# Fitting a minibinder to a MutT protein

The starting design is a 68-residue helical minibinder that sits on its target mainly through its second helix, with some help from the first. The target is DNA mismatch repair protein MutT from Candidatus Kaiserbacteria, possibly just one domain of it.

Target: MEVYSKTLPTGLSGTCYNLPMSERHLTRTAVFVILEKDNKVFFLRRANTGWADGMLTIPAGHVDKGDFVREAAIKETKEEALVDVQIEDLEFVHVDYIRDEYVNFYFKAQKWTGEPGLGEPHLASEAVWIDKNNLPEDVTPQLKRLFQQINQNSFFSEFNREL

Starting binder: QSLRELFEELLDEAGDDDDDFFHAQFLYESLEEASSSRGSADADAAVERLRAQAEAFLARLRRRRRRQ

The two are predicted to dock like this:
Amino acid sequence: MEVYSKTLPTGLSGTCYNLPMSERHLTRTAVFVILEKDNKVFFLRRANTGWADGMLTIPAGHVDKGDFVREAAIKETKEEALVDVQIEDLEFVHVDYIRDEYVNFYFKAQKWTGEPGLGEPHLASEAVWIDKNNLPEDVTPQLKRLFQQINQNSFFSEFNREL
Amino acid sequence: QSLRELFEELLDEAGDDDDDFFHAQFLYESLEEASSSRGSADADAAVERLRAQAEAFLARLRRRRRRQ
Repeated sequence: MEVYSKTLPTGLSGTCYNLPMSERHLTRTAVFVILEKDNKVFFLRRANTGWADGMLTIPAGHVDKGDFVREAAIKETKEEALVDVQIEDLEFVHVDYIRDEYVNFYFKAQKWTGEPGLGEPHLASEAVWIDKNNLPEDVTPQLKRLFQQINQNSFFSEFNREL
Repeated sequence: QSLRELFEELLDEAGDDDDDFFHAQFLYESLEEASSSRGSADADAAVERLRAQAEAFLARLRRRRRRQ
């Protein structure tokens, strides 16, 4: 049995190992998958989604109940980019934490079966291969930051410290 | 209202909808990017537009929640 104390219990001498679950903050977990070939990365141009349309993103989604993080990465890559990635071919490259809200896992694959394309053509207008060292301005801010972190060999970052 | 508080409210109101969560995260990331270059008229205007977009989105989420 694990025990930890909170401010409220300090007025009641004793063990408070059954603190109400409402005092624990829950975070959401998401996955992002970089498909890389010949120094280029596969991007999807958003369309008809209602926000960030026209910007470039990569396959991404939430980790569903019951899935491991890499299983979610494989599933989203198949749905959005039409390729099958084996779990052993997913390389972990980064994790970031947005304080109190999100944990985002980022993977890279350089091997797959199938041809990358638009798995959801009603939500993306094109698929493009972009030099990972020359990202255009219409890549989302999150991904621009991610590639800067990768280029610095950083595996971990935290946000929402100054806002 | 601080940007952090606005972001927290957006995520709380987004519930389990995946698109709403990524939308909120996009607005937060865009605001952080614009805020890091504050001090120019263009950057300040971008922050004001992004904050207004986040507030409008929050209001829309609250209206949608009431109808459900």

Every structure and binding outcome here comes from computation, and none has been measured.

Early in the second helix, the binder's Phe21 and Phe22 lie against the target's strands, around His62. The binder's Asp19, His23 and Phe26 gather around Trp51 in a target loop. Further along, the binder's Glu29 and Glu33 form salt bridges with Arg145 and Lys144 on a target helix.

Each variant is compared with the parent, the best design up to that point.

## The middle of the second helix

Would F22M hurt the binder's predicted grip on the target? No, binding should hold steady. The binder's Phe22 reaches the target's Ala30, Phe32, Trp51, Gly61 and His62. Methionine keeps Trp51 and His62 and adds Tyr102, so a flexible hydrophobic chain seems an adequate substitute for the ring. The parent stays.

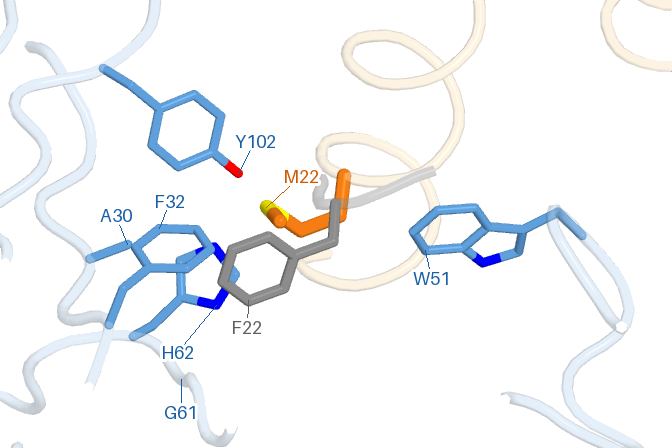
F22M near the target's Trp51, His62 and Tyr102, with the old side chain in gray, the new one in orange and target residues in blue. Throughout, dashed lines are the polar contacts of just the one model drawn; the text goes by what most predictions agree on, which may be fewer bonds.

True or false: with Y28R, the binder is predicted to bind less well than the parent. False; it is predicted to bind better. The binder's Tyr28 rests against the target's Asn160 and Leu163, hydrogen bonding to the Asn160 backbone. Arginine still bonds to Asn160 and adds a salt bridge with the target's Glu101, a charge pairing that plausibly explains the gain. This variant becomes the parent.

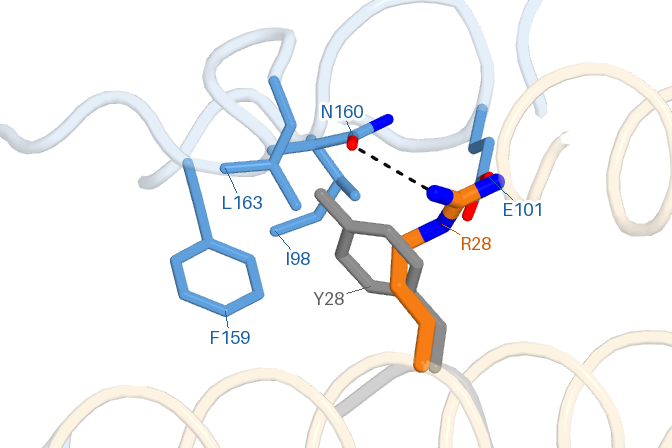
Y28R with the target's Glu101, Asn160 and Leu163.

What verdict would you give H23G/Q25N/S30A? Strongly unfavourable; predicted binding drops sharply, and the model cannot place the binder reliably. In the parent, His23 leans on the target's Trp51, Gln25 hydrogen bonds to the target's Asn104 and Gln142, and Ser30 grazes the target's Pro141. All three side chains shrink at once, so the blame cannot be assigned.

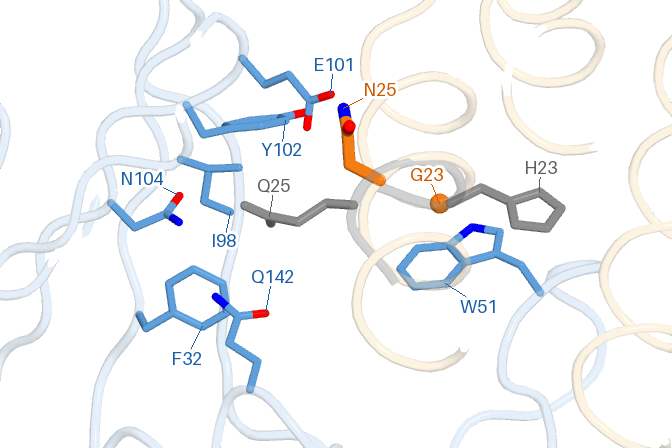
Q25N and H23G with the target's Trp51, Tyr102, Asn104 and Gln142.

Would F21V/F22M/L27Y loosen the modelled grip? Yes, it should weaken binding. The binder's Val21 keeps the old ring's partners, the target's Arg28 and Tyr102, while Met22 covers less surface than phenylalanine and Tyr27 finds no lasting partner. The binder's Asp19 and Phe26 also lose packing against the target's Trp51 and Pro141, respectively, which may contribute.

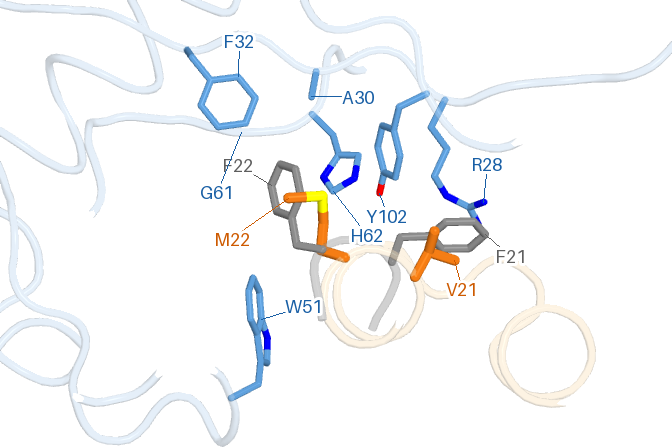
F22M and F21V with the target's Arg28, Trp51, His62 and Tyr102.

## Around the target's Trp51 and the nearby strands

True or false: R4K/D19F/H23F/E33A lowers predicted binding. True, and by a lot, with no dependable binding mode left. The binder's Arg4 has no regular partner to lose. But phenylalanine cannot make Asp19's side-chain hydrogen bond to the target's Trp51, a second phenylalanine replaces His23 against that same ring, and alanine cannot keep Glu33's salt bridge to the target's Lys144. Any of these could matter.

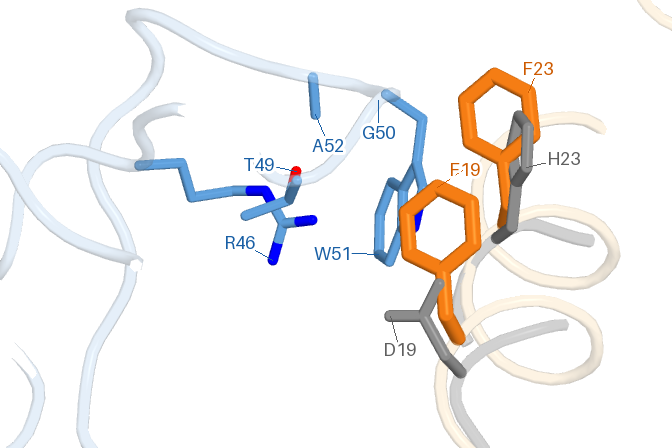
D19F and H23F laid onto the parent's pose, beside the target's Gly50, Trp51 and Ala52.

How would you rate D12E/H23G/Q25N? Neutral; predicted binding is flat, although the binder shifts position. Its residue 12 stays out of the interface, Gly23 hardly reaches the target's Trp51, and Asn25 lies against the target's Glu101 and Tyr102 without glutamine's hydrogen bonds. The binder's Phe26 picks up the target's Thr57 and Thr140, perhaps offsetting contacts lost by residues 11, 15 and 18. The parent is kept.

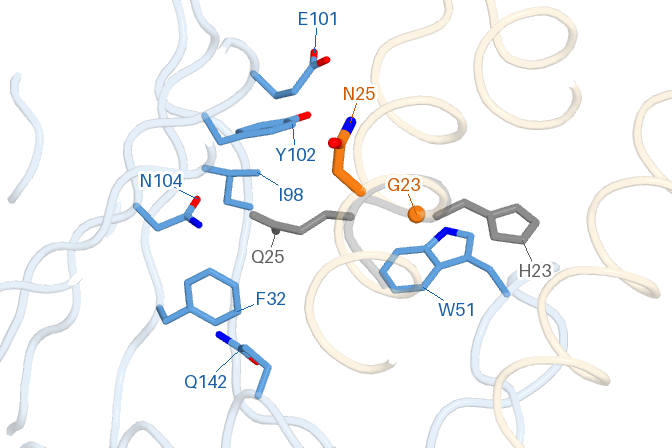
Q25N and H23G with the target's Trp51, Glu101 and Tyr102.

Would D18E/D19S/F21L/R28P harm predicted binding? Yes, severely, and no credible complex emerges. The first three mutations alter the binder residues facing the target's His62, Trp51, and Arg28 with Tyr102. Proline removes the salt bridge to the target's Glu101 and, lacking a backbone NH, tends to break a helix. It is a natural suspect, though it is not tested alone.

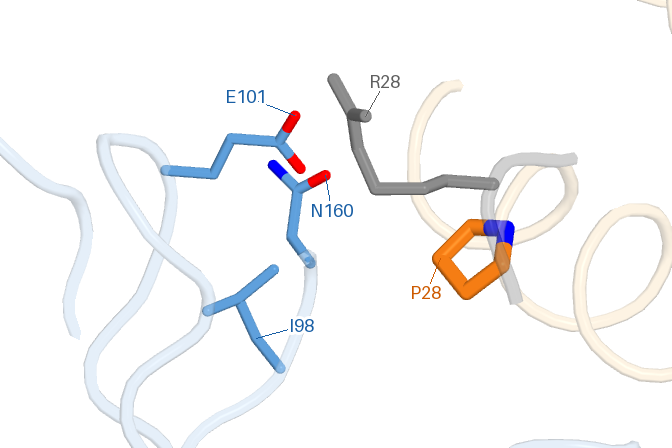
R28P laid onto the parent's pose, with the target's Ile98, Glu101 and Asn160.

True or false: D18G/F22L/E33V is expected to bind less well than the parent. True, far less well, and its placement is uncertain. Glycine removes the side chain lying against the target's His62, leucine replaces the broadly packed Phe22, and valine gives up the salt bridge to the target's Lys144. Glycine and valine are also poor helix formers, so the helix itself may suffer.

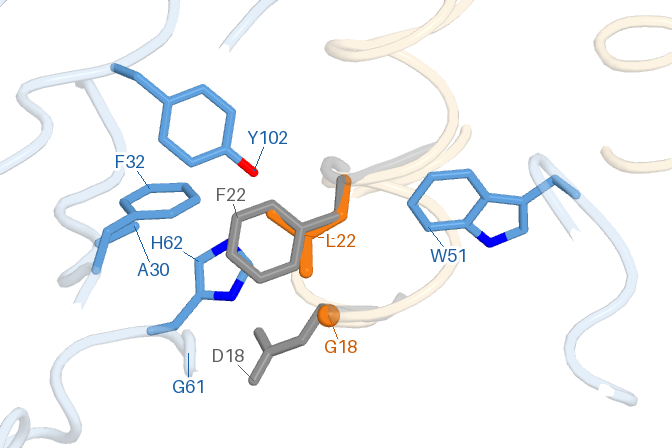
F22L and D18G laid onto the parent's pose, with the target's Phe32, Trp51 and His62.

What is your verdict on F21V/F22M/E32Q? Favourable; predicted binding goes up, and this becomes the parent. The binder's Val21 again meets the target's Arg28 and Tyr102, Met22 meets Trp51, His62 and Tyr102, and Gln32 touches the target's Phe159 as glutamate did. The same pair at 21 and 22 lost ground alongside L27Y, so the third mutation matters. Removing a negative charge may help, but the contacts show no clear cause.

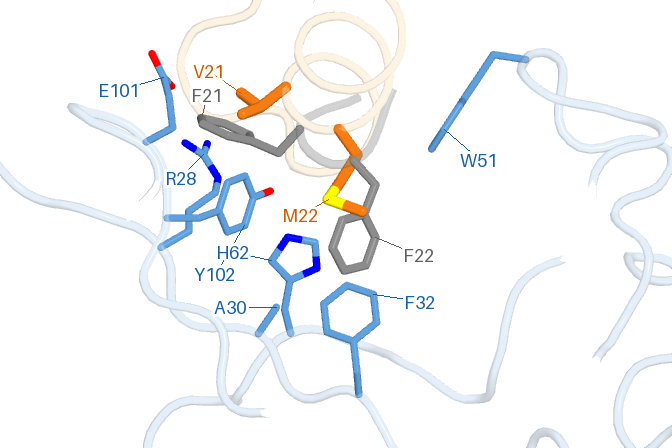
F22M and F21V with the target's Arg28, Trp51, His62 and Tyr102.

Would H23G by itself hurt the predicted grip? Yes, it should weaken binding greatly. The binder's His23 rests on the target's Trp51, and glycine leaves only a glancing contact. The binder's Asp19 backbone and Phe57 make new contacts with that tryptophan, evidently without compensating. Lost packing or a floppier helix could be responsible, but the earlier neutral variant containing H23G suggests that the cost depends on its surroundings.

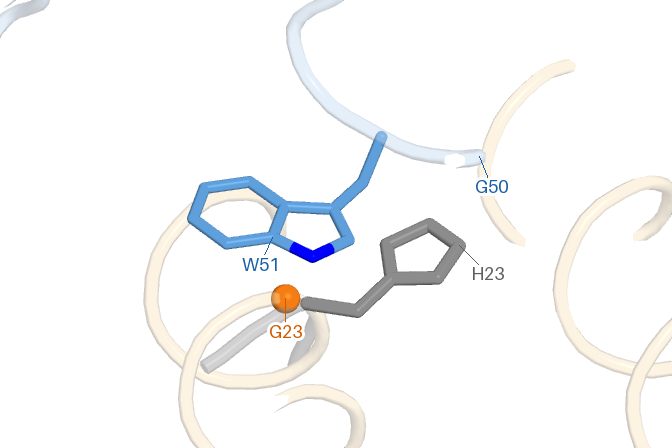
H23G beside the target's Gly50 and Trp51.

## Facing the target's helix

True or false: Q25E/F26S/S30M reduces predicted binding. True, drastically, and the model finds no convincing fit. The binder's Phe26 nestles among the target's Trp51, Ala52, Met55 and Pro141, a hydrophobic patch that a small polar serine is unlikely to fill. Meanwhile Glu25 brings a charge to a position touching the target's Ile98, and Met30 adds bulk near Pro141, so the causes remain entangled.

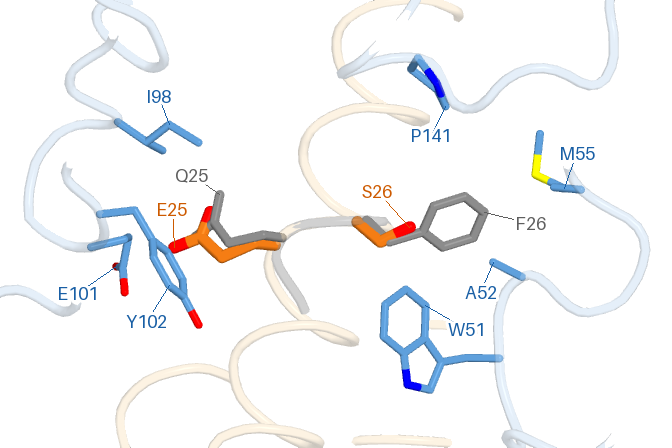
F26S and Q25E laid onto the parent's pose, with the target's Trp51, Met55, Ile98 and Pro141.

How would you judge D16Q/E29L/E33V? Very unfavourable; predicted binding plunges, with no trustworthy docking. The binder's Glu29 pairs with the target's Arg145 and hydrogen bonds to the Gln142 backbone, while Glu33 pairs with the target's Lys144. Hydrophobic replacements leave that basic patch without its acids. The binder's Asp16 bonds to the target's Arg28 through the backbone, so its replacement seems a less likely cause.

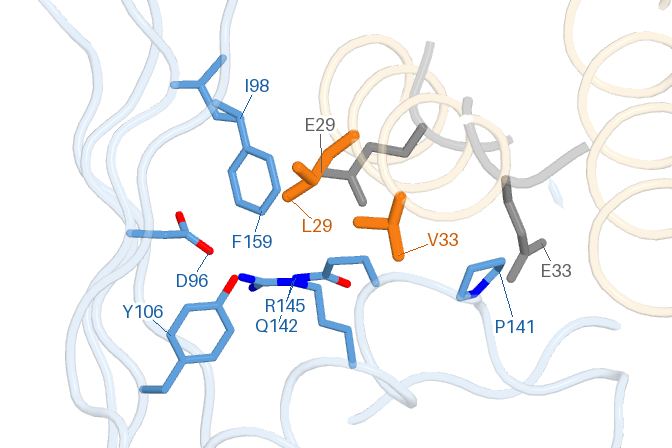
E29L and E33V with the target's Pro141, Gln142 and Arg145.

Would S30I cost the binder any predicted grip? Yes, a great deal, and the binder no longer settles into a reliable position. Its Ser30 only brushes the target's Pro141, yet this single mutation is enough. A reasonable inference is that there is little room here for a branched side chain. A residue with almost no contact can still have a size limit.

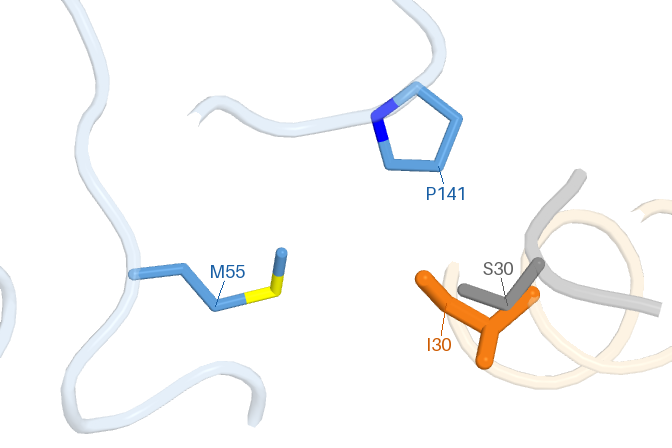
S30I near the target's Met55 and Pro141.

True or false: D19E/Q25R/E29D/E33F is predicted to fall below the parent. True, far below, with the arrangement left unresolved. The binder's residues 19 and 29 keep their charges but change length, which could misalign their bonds to the target's Trp51 and Arg145. Arginine puts a long cation where Gln25 meets the target's Ile98, and phenylalanine removes the acid facing the target's Lys144. No single culprit can be separated out.

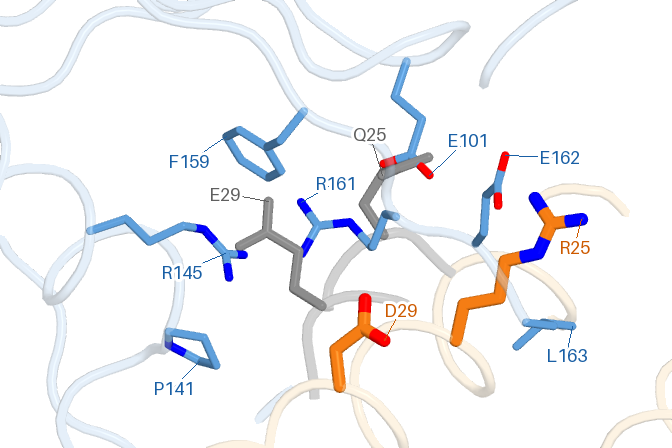
E29D and Q25R with the target's Glu101, Pro141 and Arg145.

## The edges of the interface and the flanking helices

What verdict does L27Y/S30A/R60L earn? Neutral; predicted binding is level, and the parent stays. The binder's positions 27 and 60 make no lasting target contact before or after. Its Ala30 skims the target's Pro141 just as serine does, consistent with this position accepting a small side chain even without a hydroxyl.

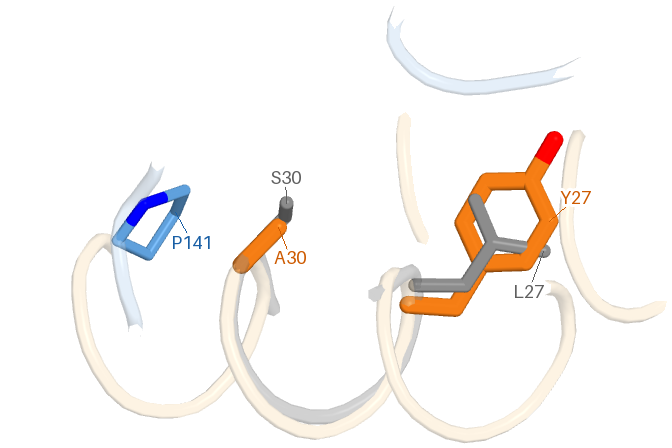
S30A and L27Y, with the target's Pro141.

Would S2T/H23G/L50F weaken the modelled grip? No, it should improve it, and the variant becomes the parent. The binder's Gly23 again largely lets go of the target's Trp51, and neither Thr2 nor Phe50 holds a regular target contact. A salt bridge appears between the binder's Arg49 and the target's Glu137, but so do like-charge encounters. Since H23G alone does badly on this same parent, its companions apparently compensate, in a way the contacts do not explain.

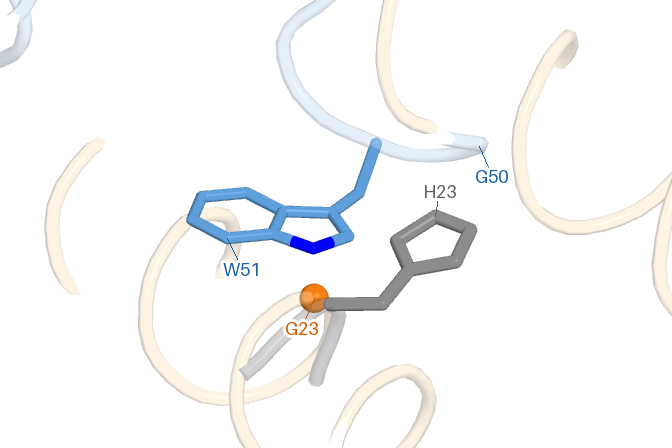
H23G with the target's Gly50 and Trp51.

True or false: F7K/R28Q/Q32N lowers expected binding. True, steeply, and the model cannot commit to a placement. The binder's Arg28 lies against the target's Asn160 and its Gln32 against the target's Phe159, and shorter replacements may not reach. The binder's Phe7 has no consistent target partner in this parent, though lysine there might disturb the binder's own packing.

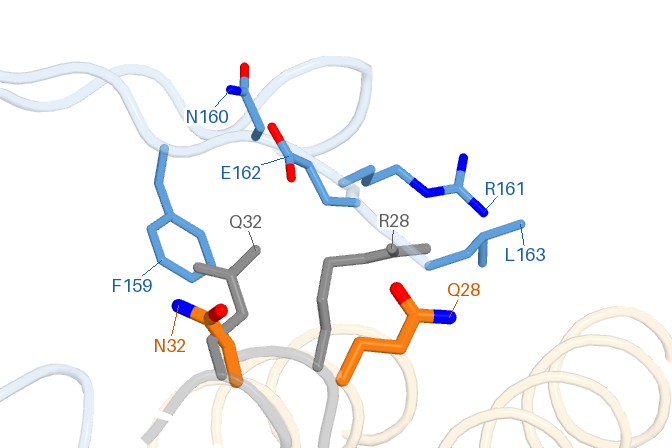
R28Q and Q32N laid onto the parent's pose, with the target's Phe159 and Asn160.

Where would you place Q25N/L27Y/S36R/D42E? On the favourable side; predicted binding rises, making this the parent. The binder's Asn25 trades contact with the target's Ile98 for a hydrogen bond to Glu101 and packing against Tyr102. Its Tyr27, idle in earlier variants, now lies against the target's Trp51 and bonds to the Ala52 backbone, perhaps using room left by Gly23. The binder's Arg36 stays clear of the target, and D42E ends a like-charge approach to the target's Glu137. The credit belongs to the group.

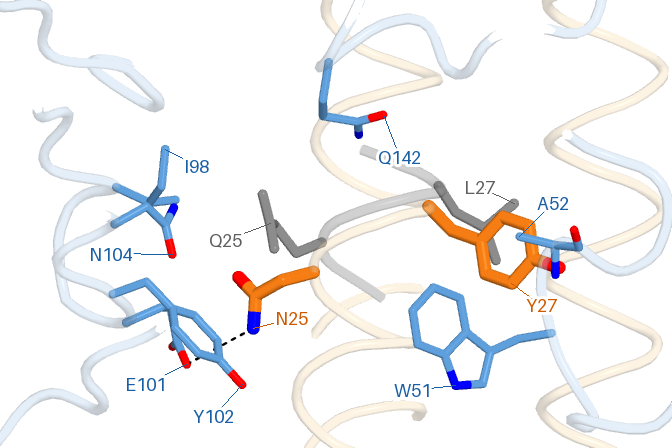
Q25N and L27Y with the target's Trp51, Ala52, Glu101 and Tyr102.

Would L11Q/D19S/Q32Y hurt predicted binding? Yes, it should weaken it, so the parent is retained. The binder's residue 11 remains marginal. Its Ser19 keeps the hydrogen bonds to the target's Trp51 but loses aspartate's packing, and its Tyr32 exchanges a hydrogen bond to the target's Asn160 for contact with Arg161. The binder's Met22 also loses a backbone hydrogen bond with the target's Tyr102. These small losses may add up.

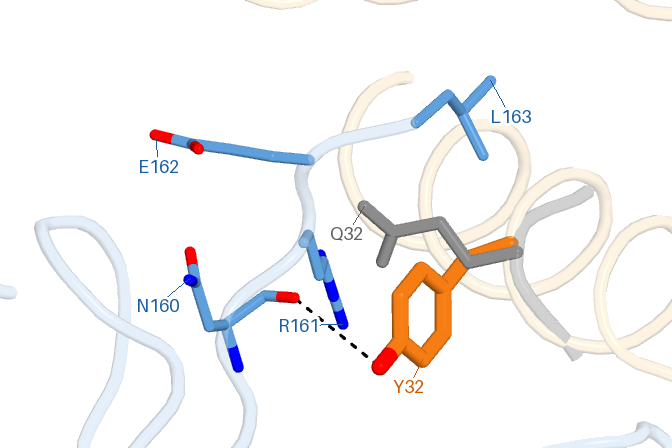
Q32Y with the target's Asn160, Arg161 and Leu163.

## The whole interface

The best design is the one produced by Q25N/L27Y/S36R/D42E, which also inherits Y28R, F21V/F22M/E32Q and S2T/H23G/L50F. It is predicted to bind far better than the start, with a confidently modelled interface.

Final binder: QTLRELFEELLDEAGDDDDDVMGANFYRESLQEASRSRGSAEADAAVERFRAQAEAFLARLRRRRRRQ

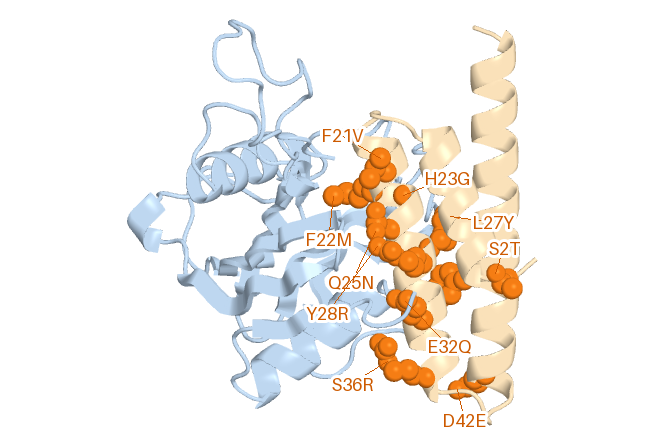
The final complex, with the target in pale blue, the binder in pale orange and side chains that differ from the start as orange spheres.

The predictions favor a binder that surrounds the target's Trp51. Its Asp19 supplies hydrogen bonds, while Met22, Phe26 and Tyr27 supply hydrophobic and aromatic surface. From the third helix, Phe57 joins them and Phe50 covers the target's Met55 and Pro141. Against the target's strands, valine suffices at binder position 21, methionine or phenylalanine serves at 22, and Asp18 pairs with the target's Arg28.

Further along the binder, the predictions favor polar side chains: Asn25 toward the target's Glu101, Arg28 and Gln32 toward the target's Asn160, and glutamates at 29 and 33 facing the target's Arg145. Arginine at 28 is the only improvement isolated by a single mutation, although its original salt bridge is absent from the final model. Position 30 is best kept small, and its serine ends up hydrogen bonded to the target's Gln142.

The predictions argue against bulk at binder position 30 and against glycine at 23 without compensating changes. They also counsel against proline in the binding helix, shrinking Phe26, or replacing the acids at 19, 29 and 33, though those warnings all come from variants with several mutations at once.